A glutamate stands out at the edge of this binding site, a charged side chain beside a surface rich in leucine, isoleucine and phenylalanine. It belongs to the target, an EF-hand domain-containing protein from Euteleostomi.

Target sequence: MGTTASQLAKDSLSEYQELTFLTKQEILLAHRRFTELLDRDERNHPNPRVPMEVILTLPELKSNPFKTRICQVFSTSEDKDGSLTFEDFLDLLSAFSDSATLEIKSHYAFRIFDFDDDGTLDYGDLEKLVNCLTGETEDTRLTSEEMRQLISNILDESDIDKDGTVNLSEFQHVISRSPDFVSSFKIVL

Starting minibinder, 67 residues: MEDRLSEEEEEAIKEFLSKVKKAIDEGFDFLYILFVIVHFAANHGHSDEGKKVVVEIFRLLLERREQ

Here is the predicted structure of the unmutated complex.
Amino acid sequence: MGTTASQLAKDSLSEYQELTFLTKQEILLAHRRFTELLDRDERNHPNPRVPMEVILTLPELKSNPFKTRICQVFSTSEDKDGSLTFEDFLDLLSAFSDSATLEIKSHYAFRIFDFDDDGTLDYGDLEKLVNCLTGETEDTRLTSEEMRQLISNILDESDIDKDGTVNLSEFQHVISRSPDFVSSFKIVL
Amino acid sequence: MEDRLSEEEEEAIKEFLSKVKKAIDEGFDFLYILFVIVHFAANHGHSDEGKKVVVEIFRLLLERREQ
């Protein structure tokens, strides 16, 4: 009878392909994976929103130490609560696709690591980043002195204007020297 | 029960360590090396063994400053 939210119209598919770095096949797969996350009743809504805790069950995200930040950055909810619409989900996959540019990927990487969303990476942000990587058990955690030295080294190299933070421009400059970043910053369904 | 890494995981860790040690020796920025670690952690490094590798790398980075 009528088209439901669980069916992707051909006009919408072509529009999404024009607005993302994704192929039609990737968009169709994303739509299937997103629809599988919805309750049966939600599949009839025109623009359903999946809660973050459900998004985080995706195998492609659950092992990522930054999974919560990734959802929060791409969420269009008023509270940035990490819940995603299908368009939010496509934007996430688009930014993490092999076809996305260095500029796009470095921009989103910066936002993911800006834990307090203040537009700069400070000591606290870098400390949280390192702790995400090492875990916080006694046998994997850095000592307070090791952490201080590590972050000091990062800031000494990256903080060009010496304000004690790394801004987006400084971050992108460092990343631009790495040919591996673009291929390394990816999520594939 | 499964106490050891698969051969694929062991090879991924070896390749990661080799790449990072080369980057440390060549004097690459700490932030660049941090991103190589982020990629490894996102794809391979959530295990207790992967976290220990990451800590080893951070300690190697700190040794670079001490000459």
């Amino acid at each position: 009878m009528g088209t439901t939210a669980s069916q992707l119209a051909k006009d919408s598919l072509s529009e999404y392909q024009e607005l993302t770095f994704l192929t039609k096949q990737e968009i169709l797969l994303a739509h299937r994976r997103f629809t599988e996350l919805l309750d049966r009743d939600e599949r009839n809504h025109p623009n359903p929103r999946v809660p973050m805790e459900v998004i985080l069950t995706l195998p492609e995200l659950k092992s990522n130490p930054f999974k919560t930040r990734i959802c929060q950055v791409f969420s269009t909810s008023e509270d940035k609560d990490g819940s995603l619409t299908f368009e939010d989900f496509l934007d996430l996959l688009s930014a993490f696709s092999d076809s996305a540019t260095l500029e796009i990927k470095s921009h989103y990487a910066f936002r993911i690591f800006d834990f307090d969303d203040d537009g700069t990476l400070d000591y606290g942000d870098l400390e949280k980043l390192v702790n995400c990587l090492t875990g916080e058990t006694e046998d994997t955690r850095l000592t307070s002195e090791e952490m201080r030295q590590l972050i000091s080294n990062i800031l000494d190299e990256s903080d060009i204007d010496k304000d004690g933070t790394v801004n987006l421009s400084e971050f992108q400059h460092v990343i631009s020297r790495s040919p591996d970043f673009v291929s390394s910053f990816k999520i594939v369904l | 029960m499964e106490d050891r890494l698969s051969e694929e995981e062991e090879e991924a860790i070896k390749e990661f360590l080799s790449k990072v040690k080369k980057a440390i020796d060549e004097g690459f920025d700490f932030l660049y090396i941090l991103f190589v670690i982020v990629h490894f952690a996102a794809n391979h490094g959530h295990s207790d063994e992967g976290k220990k590798v990451v800590v080893e790398i951070f300690r190697l980075l700190l040794e670079r400053r001490e000459q």

The binder meets the target mainly through its helices 2 and 3, with the start of helix 2 beside that glutamate, E157. Every structure and outcome here is a computed prediction, with no laboratory measurement behind it. Each round edits the parent sequence, meaning the best binder design so far.

## Round 1: L34 and V54

Problem: If the parent sequence acquires L34->M and V54->F, which way does binding move?

Solution: Probably nowhere; the prediction stays flat. On helix 2, M34 keeps leucine's contact with target L129 and reaches on to V130 and I154. On helix 3, F54 rests against target L133, as valine does. The added hydrophobic bulk brings no clear gain, and neither edit is kept.

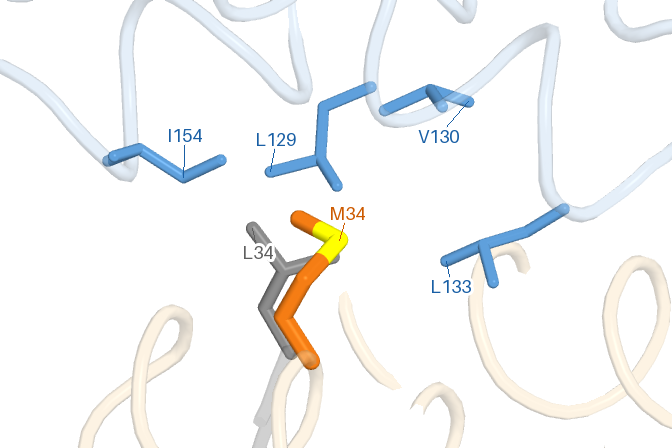
L34->M among target L129, V130, L133 and I154, with the old side chain gray, the new one orange and target residues blue. In every panel, a dashed line is a polar contact in that particular model; the text counts only contacts that most of the models share.

## Round 2: F30

Problem: Does the binder bind better or worse after F30->S?

Solution: Better, by prediction. At the start of helix 2, F30 lies across target L150, N153, I154 and E157. Serine retains the I154 contact and the backbone hydrogen bond to E157, and adds a side-chain hydrogen bond to that glutamate. A hydroxyl plausibly suits the carboxylate better than an aromatic ring does. S30 joins the parent sequence.

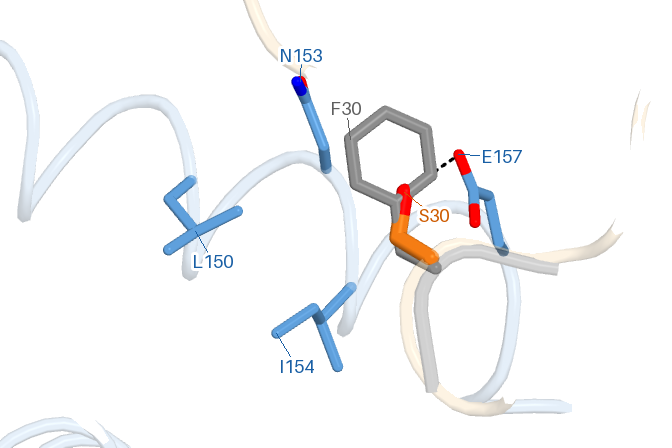
F30->S beside target L150, N153, I154 and E157.

## Round 3: H46 and V55

Problem: Do H46->T and V55->A make this a better binder?

Solution: No, it is predicted to be much the same. Loop residue 46 trades a faint touch on target S63 for one on L133. On helix 3, A55 keeps target T140 but falls short of T134, apparently at little cost. Both edits are dropped.

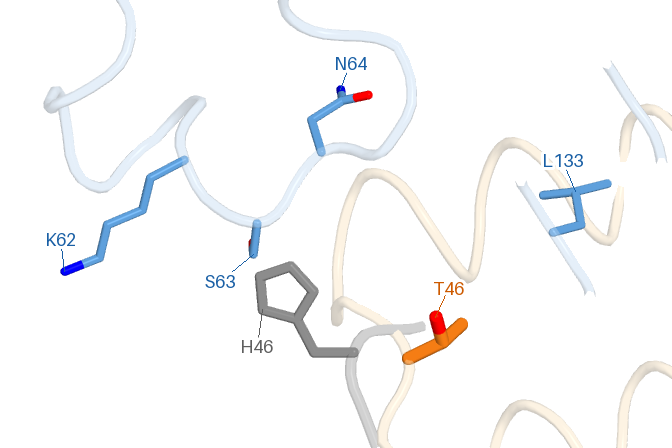
H46->T near target K62, S63, N64 and L133.

## Round 4: A42 and L62

Problem: Does the variant with A42->F and L62->F bind more tightly than the parent sequence?

Solution: No; predicted binding is weaker. A42, on helix 2, only grazes target N64 and P65, whereas phenylalanine presses against target N64, F66, I70, F96 and F185. On helix 3, F62 keeps leucine's target partners E146, Q149 and L150. Either ring may crowd its surroundings, but the contacts do not explain the decline. The parent sequence stands.

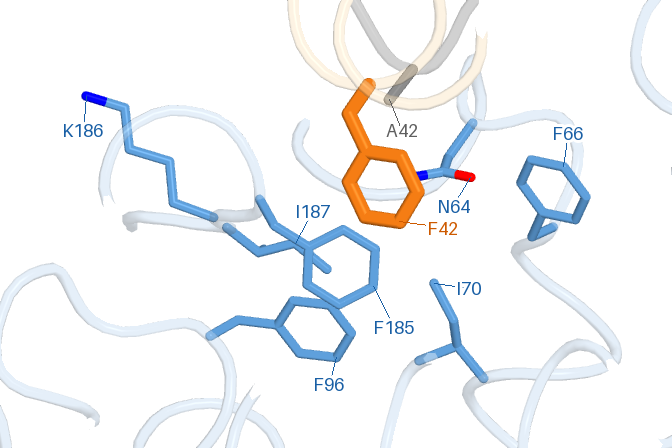
A42->F among target N64, F66, I70, F96 and F185.

## Round 5: K52 and L61

Problem: In what direction, if any, do K52->R and L61->F move binding?

Solution: Downward, in the model. Both helix 3 positions begin at the fringe of the interface. R52 now forms a salt bridge with target D139, and F61 settles onto target L150, while target N153 exchanges contact with binder R65 for binder S30. These seemingly useful contacts leave the loss unexplained. Neither edit is retained.

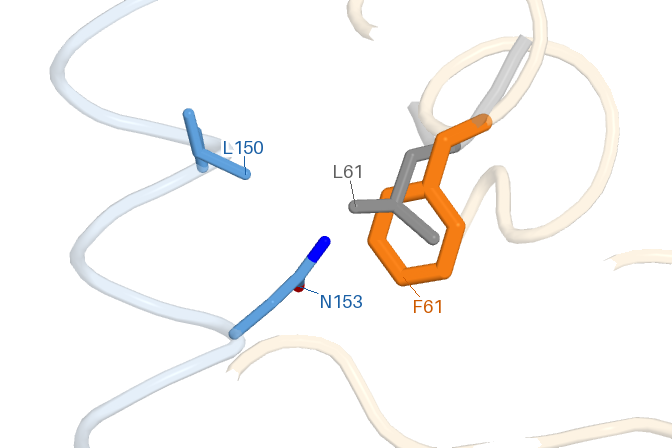
L61->F beside target L150 and N153.

## Round 6: A42 and K51

Problem: Are A42->S and K51->S worth keeping for binding purposes?

Solution: Not especially; computed binding barely changes. S42 gains a hydrogen bond to target N64. On helix 3, the shorter S51 keeps target T134 and T140 but loses G135. Elsewhere, binder H46 gains a hydrogen bond to the backbone of target T134, and binder K19 loses its salt bridge to target D180. Gains and losses may cancel, and the edits are set aside.

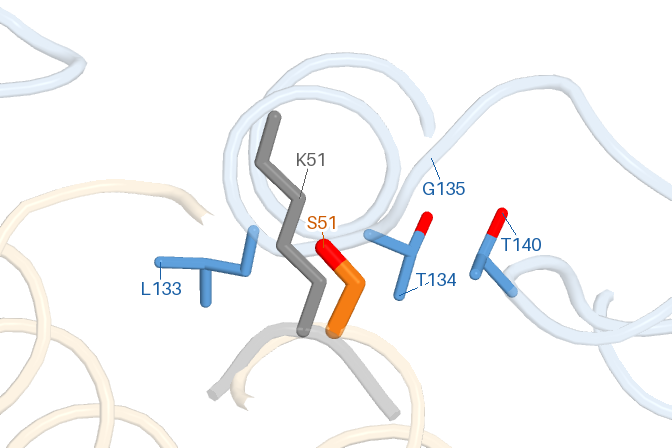
K51->S near target L133, T134, G135 and T140.

## Round 7: D29 and L31

Problem: Suppose the parent sequence takes on D29->Y and L31->N. Where does binding go?

Solution: It is expected to stay level. In the loop before helix 2, Y29 removes a negative charge near target E157 but sacrifices the salt bridge to target R177. On helix 2, N31 keeps target V174 and exchanges I154 for hydrogen bonds to E157 and S158. Binder K19 and R65 also lose salt bridges. The trade appears even, and neither edit carries forward.

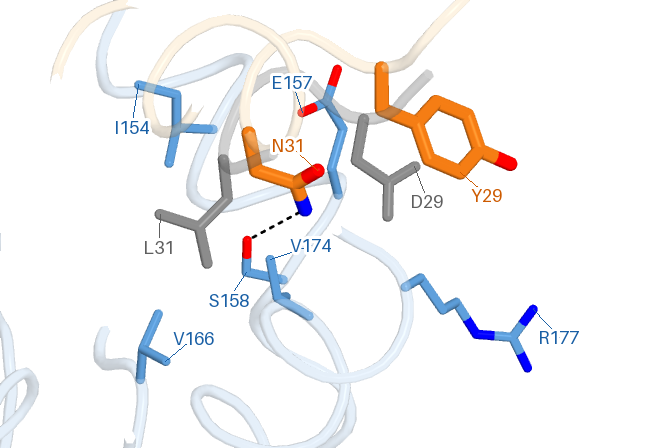
L31->N and D29->Y with target I154, E157, S158, V174 and R177.

## Round 8: H39 and A42

Problem: Is binding better or worse after H39->S and A42->L?

Solution: Better, the model predicts. On helix 2, H39 hydrogen-bonds to the backbone of target S184; serine bonds to that residue's side chain and touches target D180. L42 reaches target F66, S184 and F185, which alanine misses. Binder L31, N43 and H46 also gain contacts. Leucine plausibly fills a hydrophobic space while serine makes room nearby, though the credit cannot be divided. Both enter the parent sequence.

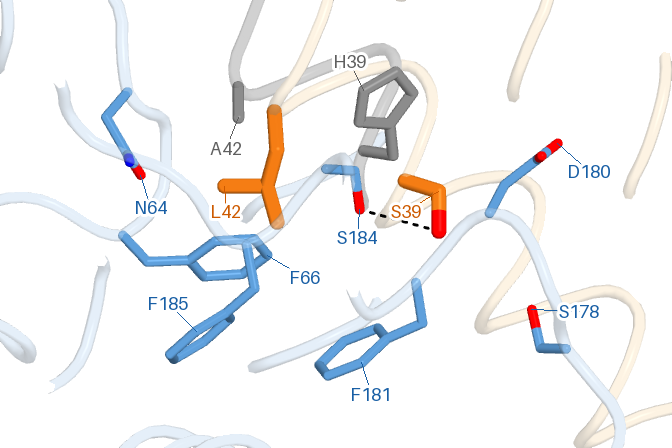
H39->S and A42->L among target F66, D180, F181, S184 and F185.

## Round 9: V54

Problem: Does V54->I improve the binder?

Solution: No, the prediction is essentially the same. Isoleucine leans on target L133 just as valine does, and its extra carbon finds no new partner. Binder V38 meanwhile loses touch with target F113. V54 stays.

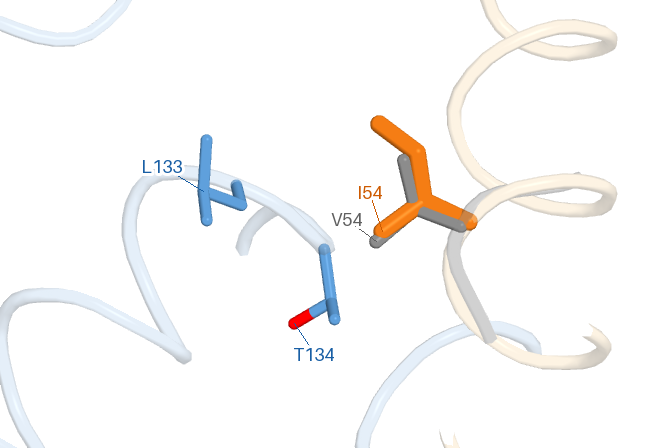
V54->I beside target L133 and T134.

## Round 10: F35 and L62

Problem: With F35->L and L62->W, does the binder hold the target more tightly?

Solution: No; modelled binding weakens. On helix 2, L35 keeps target F171 and I175 and gains V174, but loses F113. W62 retains target Q149 while losing E146 and L150. The missing aromatic contact, an ill-fitting tryptophan or both could be responsible. Both edits are discarded.

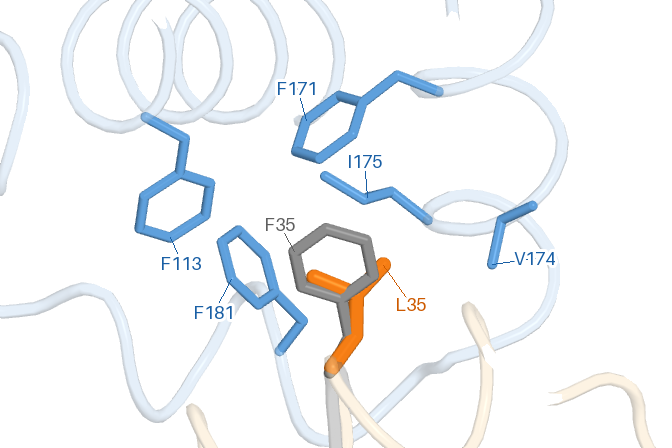
F35->L among target F113, F171, V174, I175 and F181.

## Round 11: S30 and L34

Problem: Which way, if any, do S30->T and L34->I shift binding?

Solution: Neither way; predicted binding stays put. T30 reproduces serine's contact with target I154 and its hydrogen bonds to E157, which suggests that either small hydroxyl side chain serves. I34 moves from target L129 to I154, swapping hydrophobic partners. The parent sequence is unchanged.

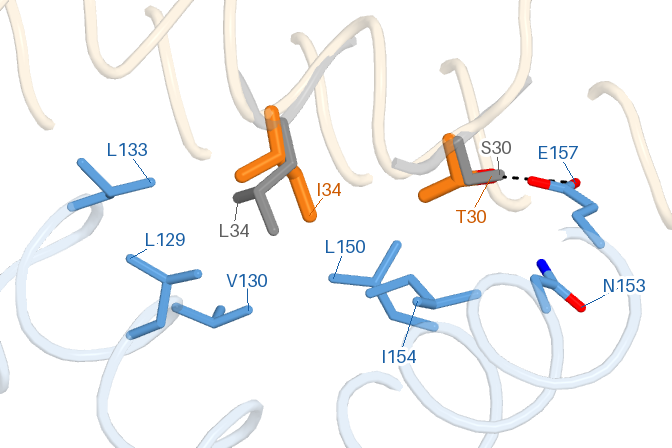
S30->T and L34->I with target L129, L150, I154 and E157.

## Round 12: H46 and R59

Problem: If H46->I and R59->K are adopted, does binding benefit?

Solution: Not noticeably, as computed. I46 gives up histidine's packing against target P65 and its hydrogen bond to the backbone of target C132, so those loop contacts seem dispensable. On helix 3, K59 loses arginine's packing with target E146 but preserves the charge and the salt bridge. Neither edit is kept.

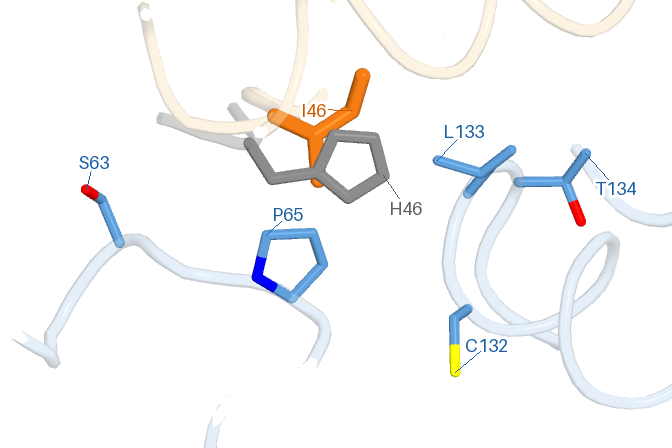
H46->I near target S63, P65, C132, L133 and T134.

## Round 13: V38

Problem: If V38->I enters the parent sequence, how does binding respond?

Solution: Most likely it stays flat, according to the model. From the middle of helix 2, V38 already meets target F66, F113 and L133. Isoleucine adds target L129 and F181. The pocket seems to accept the larger side chain without needing it, and V38 remains.

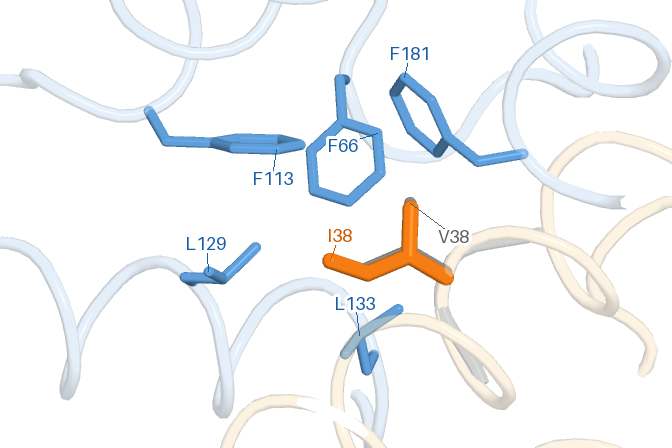
V38->I among target F66, F113, L129, L133 and F181.

## Round 14: E11

Problem: Does E11->R leave the binder binding better or worse?

Solution: Neither; it is expected to be similar. Position 11, on helix 1, makes no lasting contact with the target as glutamate or arginine, which probably explains why reversing its charge matters so little. E11 stays.

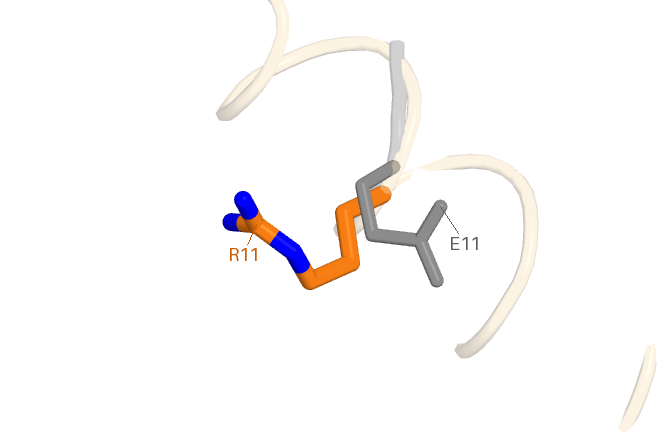
E11->R, with no target residue close enough to be drawn.

## Round 15: S39 and A41

Problem: Do S39->A and A41->L yield a better binder?

Solution: No, a comparable one by prediction. A39 loses contact with target D180 and bonds to target S184 through its backbone instead of a hydroxyl. Along helix 2, position 41 switches from target P65 to L133. Serine's hydroxyl thus appears optional, at least in this pairing. The edits are dropped.

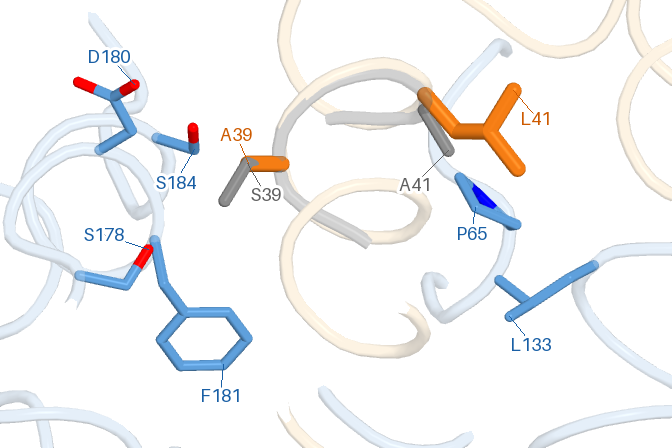
S39->A and A41->L with target P65, L133, D180 and S184.

## Round 16: F58

Problem: Does the F58->H variant bind more tightly than the parent sequence?

Solution: No; predicted binding is far weaker. From helix 3, F58 nestles among target V130, T134, L142 and L150. Histidine keeps L142 and L150 but loses V130 and T134. Its smaller, polar ring probably underfills this greasy pocket and buries nitrogens without hydrogen-bond partners. F58 is retained.

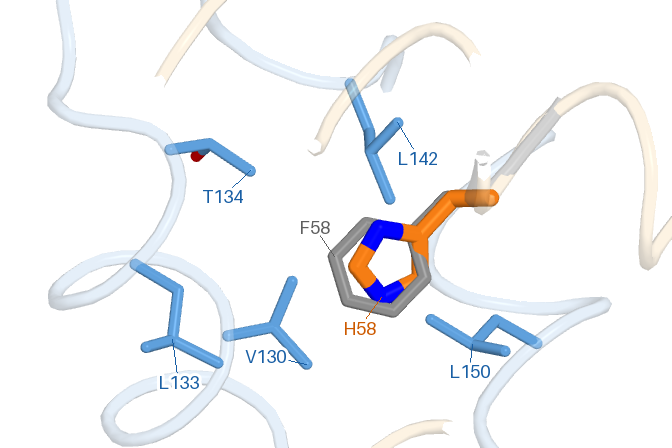
F58->H among target V130, L133, T134, L142 and L150.

## Round 17: D29

Problem: In what direction, if any, does D29->S move binding?

Solution: In none; the prediction holds steady. D29 lies against the like-charged target E157 while forming a salt bridge with target R177. Serine merely brushes E157 and loses the bridge, so removing repulsion and attraction together may balance out. The edit is not adopted.

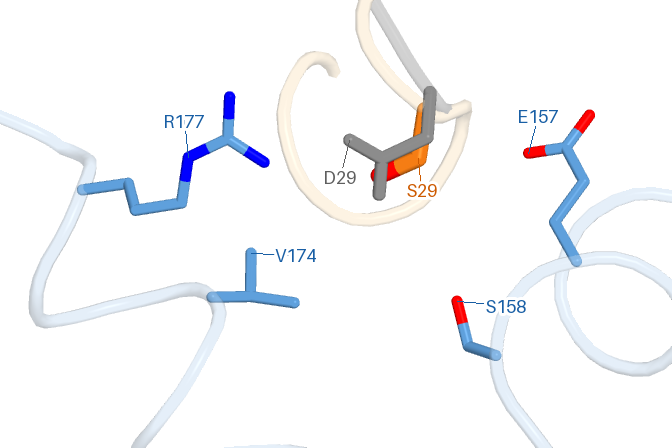
D29->S near target E157, S158, V174 and R177.

## Round 18: V54

Problem: Is V54->D worth keeping for the sake of binding?

Solution: Not especially; modelled binding hardly moves. Aspartate only skims target L133, where valine makes firm contact, and binder K51 loses target G135. Since phenylalanine and isoleucine are also tolerated, this position probably contributes little. The parent sequence keeps V54.

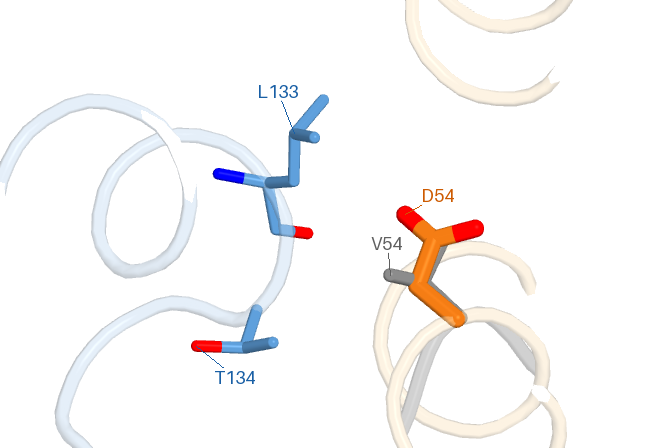
V54->D beside target L133 and T134.

## What the target wants

The best design overall carries F30->S, H39->S and A42->L. It is predicted to bind better than the start, and its interface is modelled with confidence.

Final sequence: MEDRLSEEEEEAIKEFLSKVKKAIDEGFDSLYILFVIVSFALNHGHSDEGKKVVVEIFRLLLERREQ

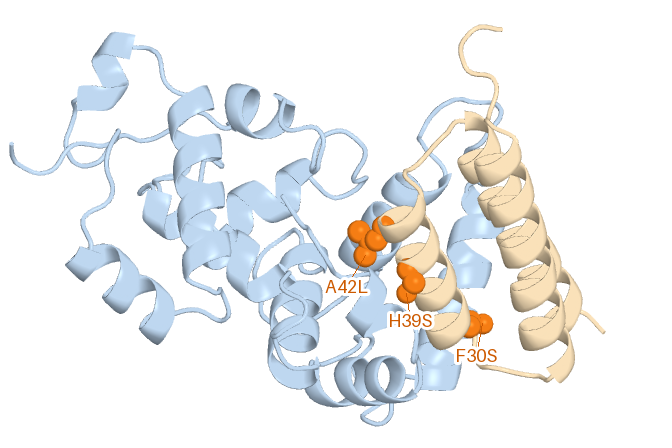
The whole final complex, with the target pale blue, the binder pale orange and side chains that differ from the start as orange spheres.

The predictions favor a hydrophobic center with small polar residues at its edge. The clearest requirement is binder F58, a nonpolar ring in the pocket of target V130, T134, L142 and L150. On helix 2, binder F35 faces target F113, F171 and I175, while positions 34 and 38 accept related hydrophobic side chains. At binder position 30, serine or threonine suits target E157. A small residue at 39 together with leucine at 42 is favored near target F66, S184 and F185.

The predictions argue most strongly against histidine at binder position 58. They also disfavor the pairs F42 with F62, L35 with W62, and R52 with F61. Each pair introduces an aromatic ring near the end of helix 3, so leucine is the safer choice at 61 and 62, although no round isolates those edits. Binder positions 11, 29, 46 and 54 tolerate the replacements tried, and extra contacts alone are no reliable guide to better predicted binding.